# Mutating a nanobody against GTP cyclohydrolase 1 type 2

The target was GTP cyclohydrolase 1 type 2 from Peptoniphilaceae.

Target sequence: MSYLKVEIFVPKKYVVELANDLNEADILKEGCYDYAFSTMEVEGHWRPLEGANPFDGTVGQVQTRPEVKMEFRIKEEEREEVQRIIDRVHPYEVPVVNYIPLA

Starting nanobody, numbered sequentially along the chain: QWQLVESGGGLVQAGGSLRLSCTASGFIFSLLRMGWYRQTAGNEREWVALIRRSGTINYADSVKGRFTISRDNAKNTVYLQMNSLKPEDTAVYYCTAIEELGPYGYSEYWGQGTPVTVSS

Predicted structure:
């Protein structure tokens, strides 16, 4: 049985809804606990390049915005369900989500 | 300067229908996630429906099967078709837009709201 670490970068205001939907699907269950996840406040950094479509015209300027990194473990077979839940709740079209194999 | 302008609200009898529109300006509309929220007196705003730039749609359980969200990118407009209206659908309806600024950033925009009253 293979486990993955999931890291979701998401705006703070969506963390609770995401946790609730994941837990309802039994994704955040660890033994005799549920709602088993951790969060970390992070700063997202990026620089839009030519062809990026930022509304305020910030091409060429490094941007910094606060977000939350949400972390938990899943079984590999749960990946598809986790991704469906993220896609429904997350405000971005293509959210930054990492699935990292665990030993 | 951006704008989100809602229209189509009003008074309607229970069981009736209304179509709300929201026209966006000052955006690249095809890149926006569009949505609708509503607020009843004395309560927090509640989510109703969203439509992503990909066309993926989600509804709140309370409106599934009665409300339909759609978009027309050529007209910079999102619609909410509200059928089989009930008195509990009475609220101010707000158009919302999310603009992705990058992999870690977004902006959220709100219209002024359009009132809907459903009488029994």
């Amino acid at each position: 049985m293979s486990y993955l670490k999931v890291e979701i970068f998401v705006p703070k205001k969506y963390v609770v809804e995401l946790a609730n939907d994941l837990n309802e699907a039994d994704i955040l269950k660890e033994g005799c606990y549920d709602y088993a996840f951790s969060t970390m406040e992070v700063e997202g950094h990026w620089r839009p390049l030519e062809g990026a479509n930022p509304f305020d015209g910030t091409v060429g300027q490094v941007q910094t915005r606060p977000e939350v990194k949400m972390e938990f473990r899943i079984k590999e077979e749960e990946r598809e369900e986790v991704q469906r839940i993220i896609d429904r709740v997350h405000p971005y079209e293509v959210p930054v989500v990492n699935y990292i194999p665990l030993a | 300067q951006w704008q989100l302008v809602e229209s189509g609200g009003g008074l309607v009898q229970a069981g009736g229908s209304l179509r709300l529109s929201c026209t966006a300006s000052g955006f690249i509309f095809s890149l926006l996630r569009m949505g609708w929220y509503r607020q009843t007196a004395g309560n927090e705003r509640e989510w109703v429906a969203l439509i992503r730039r990909s066309g993926t749609i989600n509804y709140a359980d309370s409106v599934k099967g009665r409300f339909t969200i759609s978009r027309d990118n050529a007209k910079n407009t999102v619609y909410l078709q509200m059928n089989s209206l009930k008195p509990e659908d009475t609220a101010v309806y707000y158009c919302t837009a999310i603009e992705e600024l990058g992999p870690y950033g977004y902006s959220e925009y709100w219209g002024q709201g359009t009132p809907v009253t459903v009488s029994s």

All structures and binding effects were predicted by computer, and none was measured.

## Step 1: N58F

The N58F variant was predicted to bind more strongly than the starting design. In the binder's CDR2, N58 had only grazed target R88, whereas phenylalanine packed against both D87 and R88 on a target helix. The broad ring probably covered the nonpolar parts of these charged side chains better than a small amide could. This variant became the running best.

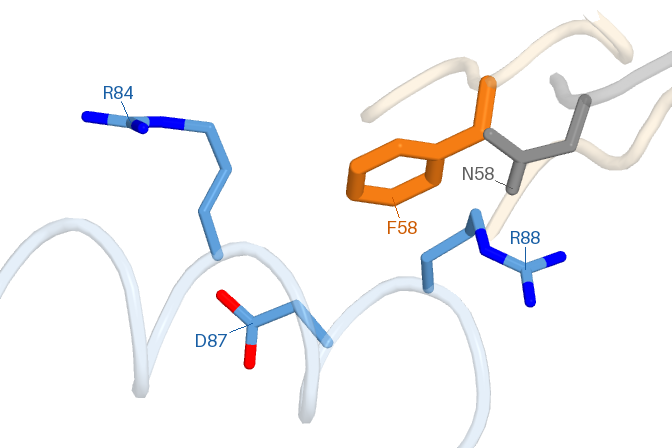
N58F beside target R84, D87 and R88, with the old side chain in gray, the new one in orange and target residues in blue. Dashes in these pictures mark polar contacts in a single prediction; the description keeps to bonds found in a majority of the models.

## Step 2: Y104N

In the modelling, Y104N appeared to compromise binding. The CDR3 tyrosine had rested against target strand residues F9, G44, W46, E67 and V96. Asparagine kept the backbone hydrogen bond to target Y92 but packed only against W46 and E67, which suggested it was too small for this surface. Y104 stayed.

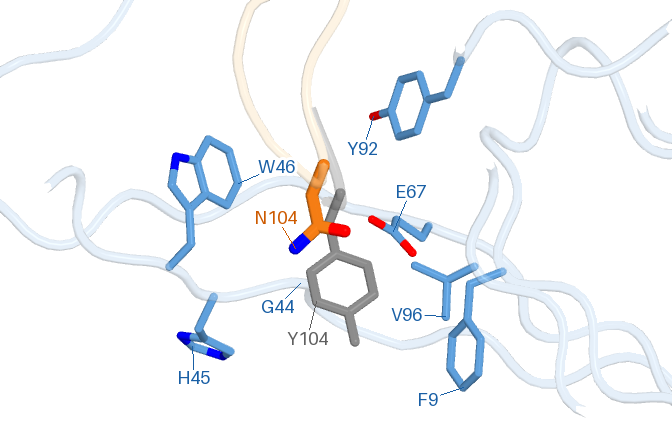
Y104N among target F9, G44, W46, E67, Y92 and V96.

## Step 3: G105E

With G105E in place, computed binding was about the same as for the running best. Glutamate preserved this CDR3 position's backbone hydrogen bond to target Y92, and added packing against target W46 and R65 and a salt bridge to R65. Losses elsewhere, including binder L101's backbone hydrogen bond to W46, may have offset these gains. The mutation was not kept.

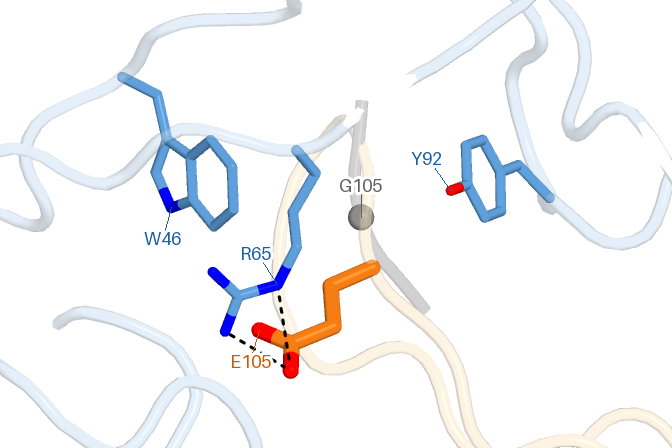
G105E with target W46, R65 and Y92.

## Step 4: R53S and P103F

Together, R53S and P103F brought no predicted change from the running best. In CDR2, serine traded arginine's packing against target E93 for a hydrogen bond to it. In CDR3, phenylalanine touched target W46, as proline had, and also reached V96. However, binder Y104 lost target F9, and binder L101 lost its bond to W46. Neither mutation was carried forward.

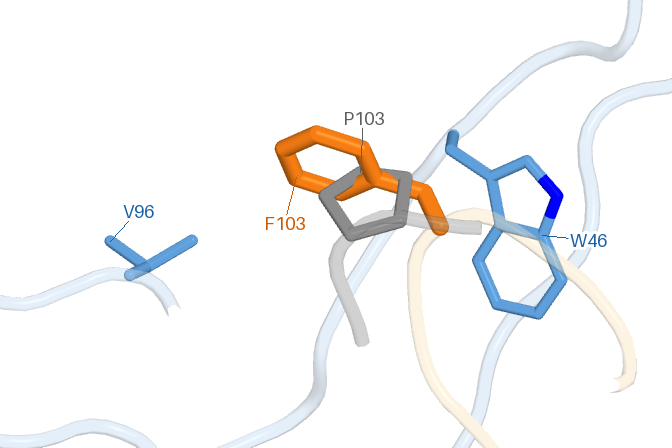
P103F with target W46 and V96.

## Step 5: R33K and G105D

The variant with R33K and G105D was expected to bind more strongly than the running best. In CDR1, lysine kept arginine's hydrogen bonds to the target backbone at R88 and H90 but gave up contact with P91. Unlike glycine, aspartate packed against target W46 and R65 and formed a salt bridge with R65. This step could not separate the two effects, and both mutations joined the running best.

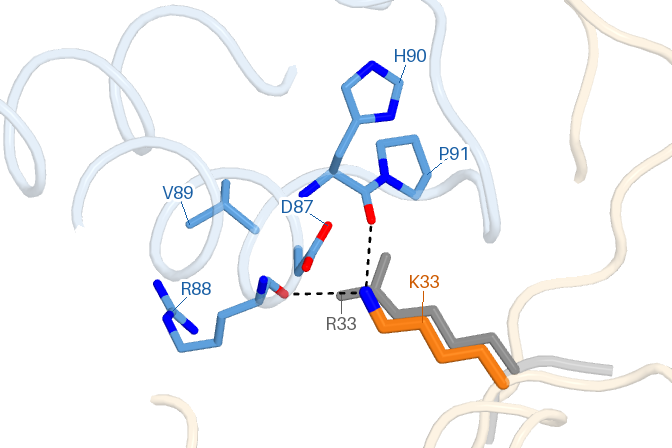
R33K beside the target stretch from D87 to P91.

## Step 6: Y106V

According to the calculations, Y106V weakened binding. The CDR3 tyrosine had spanned target P11, Y14, P91 and Y92, while valine reached only P91 and Y92. A short, branched side chain apparently could not replace a ring lying among prolines and tyrosines. The mutation was dropped.

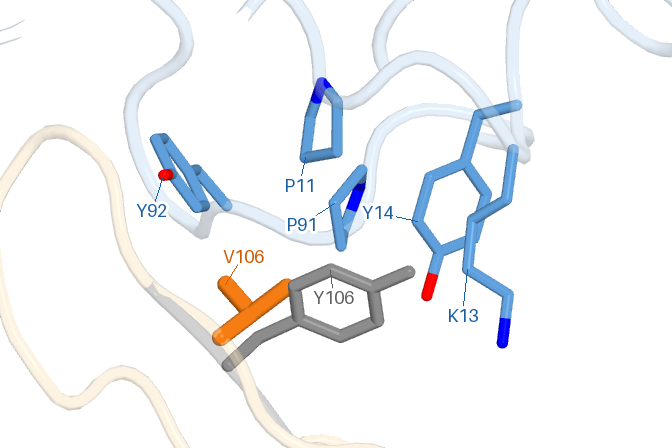
Y106V with target P11, Y14, P91 and Y92.

## Step 7: L101Y and Y104D

With L101Y and Y104D in CDR3, modelled binding was weaker than for the running best. Position 101 shifted its contact from target P54 to F55. Aspartate at 104 made new hydrogen bonds to target R65 and Y92, but lost tyrosine's packing against G44, H45 and E67 and put a negative charge near E67. Repulsion and lost packing were plausible causes, though neither mutation was tested alone. Both were discarded.

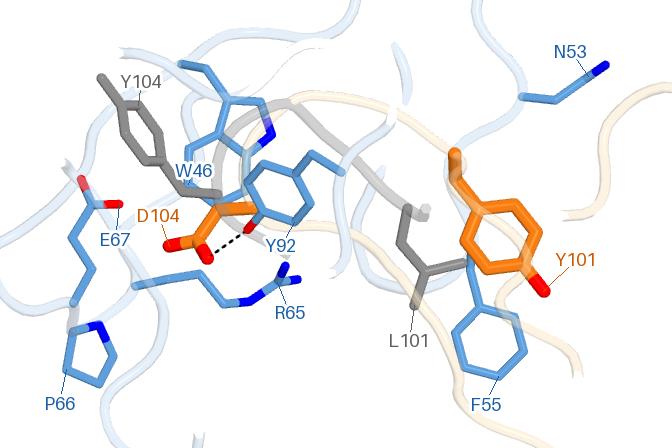
Y104D and L101Y with target W46, F55, R65, E67 and Y92.

## Step 8: F58E

F58E registered as a large predicted regression from the running best. Where the CDR2 ring had covered target D87 and R88, glutamate found no lasting partner, perhaps because D87 was also negative. Binder R52 also lost its salt bridge and hydrogen bond to target E93. F58 was retained.

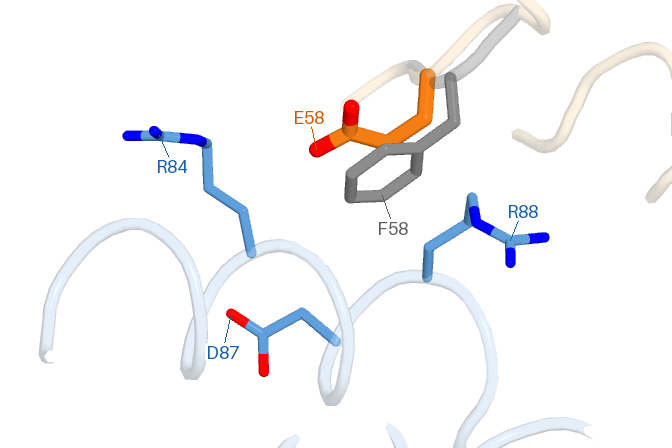
F58E beside target R84, D87 and R88.

## Step 9: Y104R

The Y104R variant was predicted to bind on par with the running best. Arginine kept tyrosine's packing against target G44, W46 and E67, lost H45, and added a salt bridge to E67. Its long chain and flat, positive tip seemed to compensate for the ring in this design. The running best was unchanged.

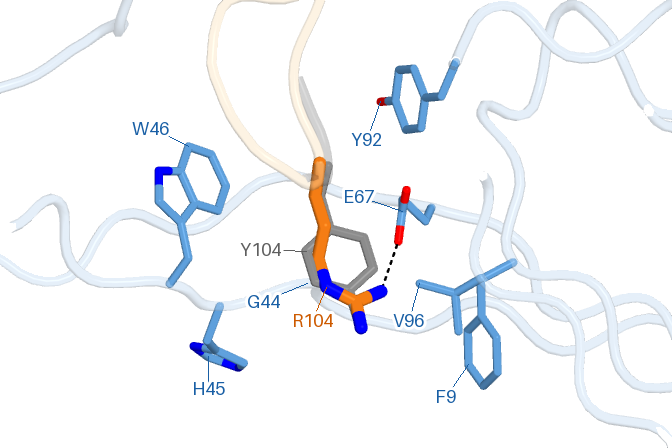
Y104R with target G44, H45, W46 and E67.

## Step 10: F58T

In the prediction, F58T appeared to compromise binding severely. The variant could not be placed reliably on the target, so no new contacts were available to explain the result. Removing the CDR2 ring from target D87 and R88 was a possible cause, and the mutation was set aside.

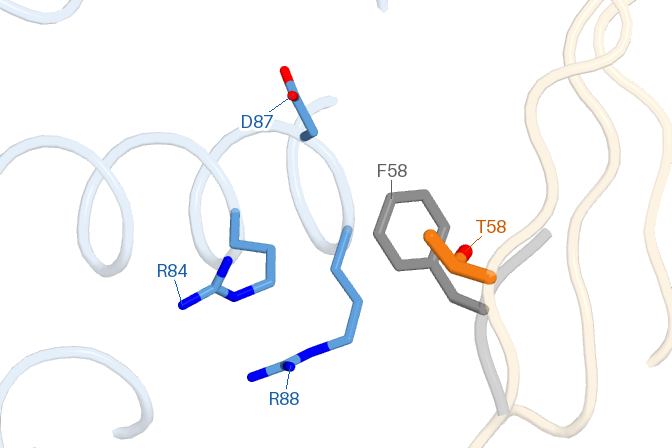
F58T with target R84, D87 and R88.

## Step 11: E100Q

With E100Q in place, predicted binding was stronger than for the running best. The CDR3 glutamate had packed against target Y92 and E93 and hydrogen-bonded to the E93 backbone. Glutamine gave up the E93 packing but added a bond to the target backbone at V94. Its neutral amide, a hydrogen-bond donor, probably suited this acidic loop better.

Elsewhere, binder Y104 regained target F9, while binder S54 lost a hydrogen bond to E93. E100Q joined N58F, R33K and G105D in the running best.

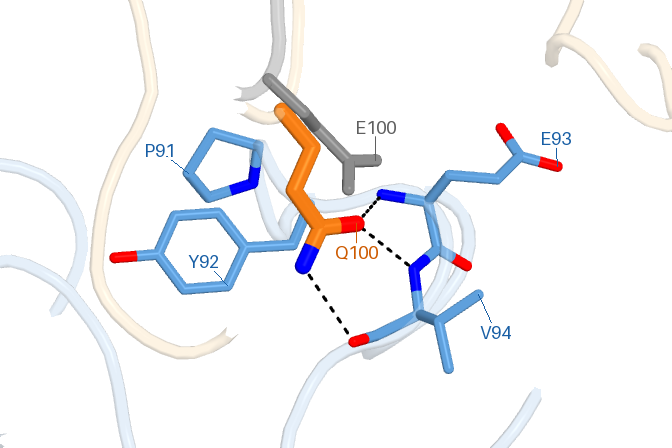
E100Q beside target P91, Y92, E93 and V94.

## Step 12: Y106I

Y106I came out far behind the running best in computed binding. Isoleucine held on to target Y92 but lost P11, Y14 and P91. As with valine, hydrophobicity alone seemed a poor substitute for tyrosine's reach and flat shape. Y106 stayed.

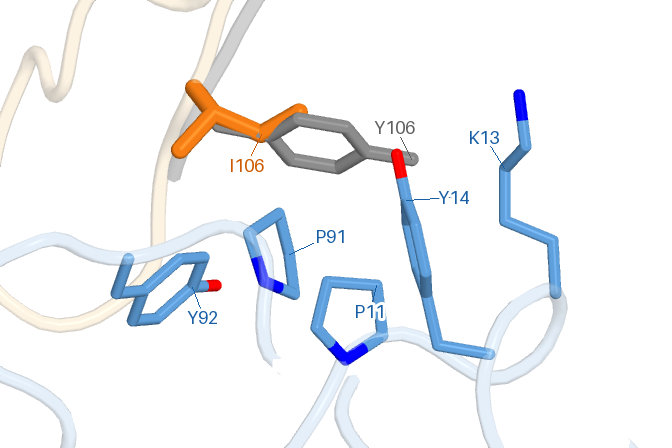
Y106I with target P11, Y14, P91 and Y92.

## Step 13: R52K and Y104L

The variant with R52K and Y104L was expected to bind far more weakly than the running best. In CDR2, arginine had formed salt bridges with target D87 and E93, and lysine kept only the one to D87. Leucine at 104 picked up packing against target R65 and Y92 but lost F9, H45, E67 and V96, along with the backbone bond to Y92. Either mutation could have contributed, and neither was kept.

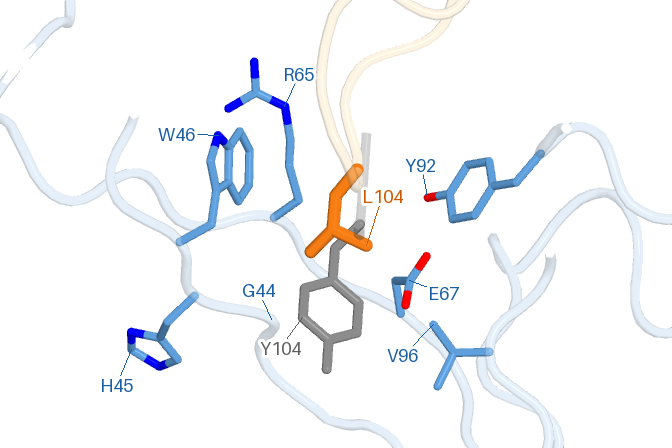
Y104L with target G44, W46, R65, E67 and Y92.

## Step 14: Y104R

Modelled this time in the design carrying E100Q, Y104R appeared to weaken binding greatly. Arginine again formed a salt bridge with target E67, but the tyrosine it replaced now also touched target F9 and V96, so there may have been more to lose than in step 9. The hydrogen bonds from binder Q100 to target V94 and from binder D105 to target Y92 also disappeared. The mutation was rejected, a reminder that an outcome can depend on the rest of the design.

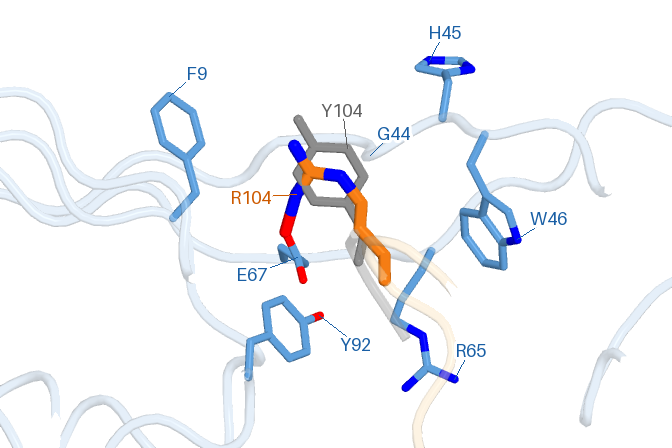
Y104R with target F9, G44, W46, R65, E67 and Y92.

## Step 15: Y104V

With Y104V in place, computed binding was far weaker than for the running best. Valine still touched target G44, W46 and E67 but was presumably too short to reach F9, H45 and V96. Binder Q100 again lost its bond to target V94. Tyrosine was retained.

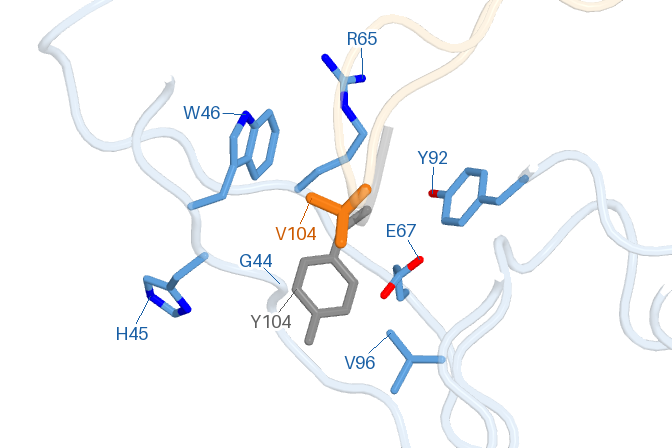
Y104V with target G44, H45, W46, E67 and V96.

## Step 16: Y104L

Y104L alone marked a steep predicted decline from the running best. Of tyrosine's packing partners, leucine kept only target G44 and W46. Binder Q100 and D105 also lost their respective bonds to target V94 and Y92. The mutation, which was dropped, could thus have accounted for step 13 by itself, leaving the effect of R52K unresolved.

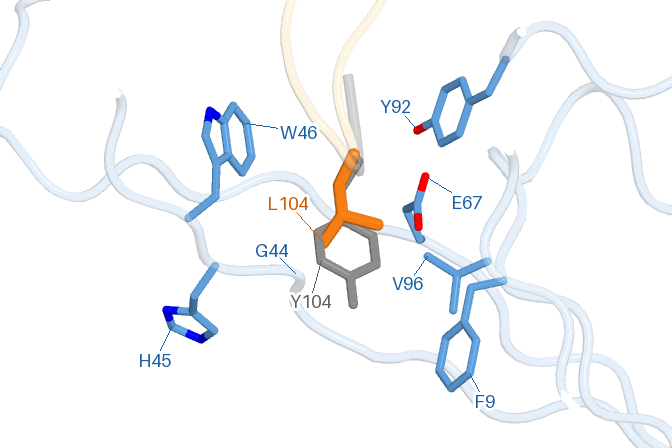
Y104L with target F9, G44, H45, W46, E67 and V96.

## Step 17: K33Y and D105W

The variant with K33Y and D105W was predicted to bind far more weakly than the running best. Binder K33 had bonded to the target backbone at R88 and H90, and binder D105 had paired with target R65. The bulky replacements may not have fitted, but without a dependable model of the complex the cause remained unknown. Both were discarded.

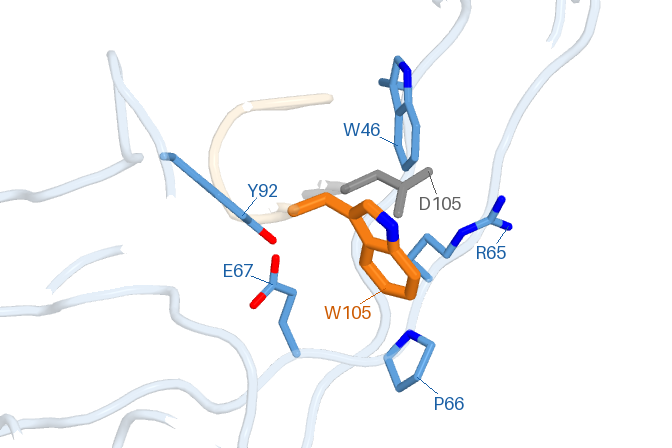
D105W, with the variant laid onto the earlier design's pose, beside target W46, R65, E67 and Y92.

## Step 18: D105G

According to the calculations, D105G appeared neutral. Glycine lost aspartate's packing against target W46 and R65 and its salt bridge, but kept the backbone bond to target Y92. Binder L101 also recovered its backbone bond to W46. This hinted that R33K mattered more in step 5, although E100Q had since changed the background. The running best kept D105.

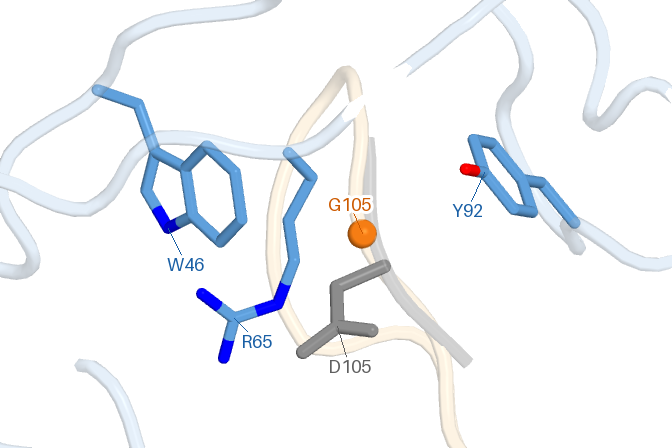
D105G with target W46, R65 and Y92.

## The final design

The overall best design carried R33K, N58F, E100Q and G105D, and its predicted binding was far stronger than that of the start.

Final sequence: QWQLVESGGGLVQAGGSLRLSCTASGFIFSLLKMGWYRQTAGNEREWVALIRRSGTIFYADSVKGRFTISRDNAKNTVYLQMNSLKPEDTAVYYCTAIEQLGPYDYSEYWGQGTPVTVSS

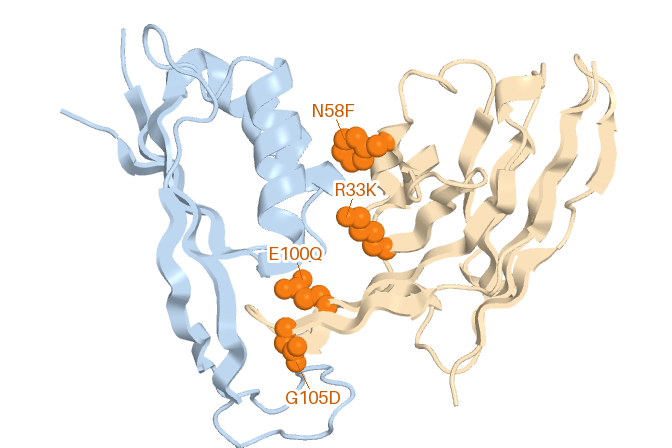
The whole final complex, with the target in pale blue, the binder in pale orange and side chains that differ from the start as orange spheres.

## What this target wants from a binder

The predictions favored aromatic side chains at three binder positions: F58 against target D87 and R88, Y104 across the target strands around W46, and Y106 against target P11, Y14, P91 and Y92.

Around the target stretch from D87 to V94, they favored hydrogen-bond donors, with glutamine preferred to glutamate at binder position 100. The best design also used binder K33 to reach the target backbone and binder R52 to pair with target D87 and E93, though neither position was varied alone. Binder position 105 tolerated glycine, aspartate or glutamate, and its salt bridge to target R65 gave no clear advantage.

The predictions disfavored glutamate or threonine at binder position 58, smaller side chains at 104 and 106, and the pairing of bulky rings at 33 and 105. Arginine matched tyrosine at 104 only before E100Q, which left tyrosine as the favored choice there.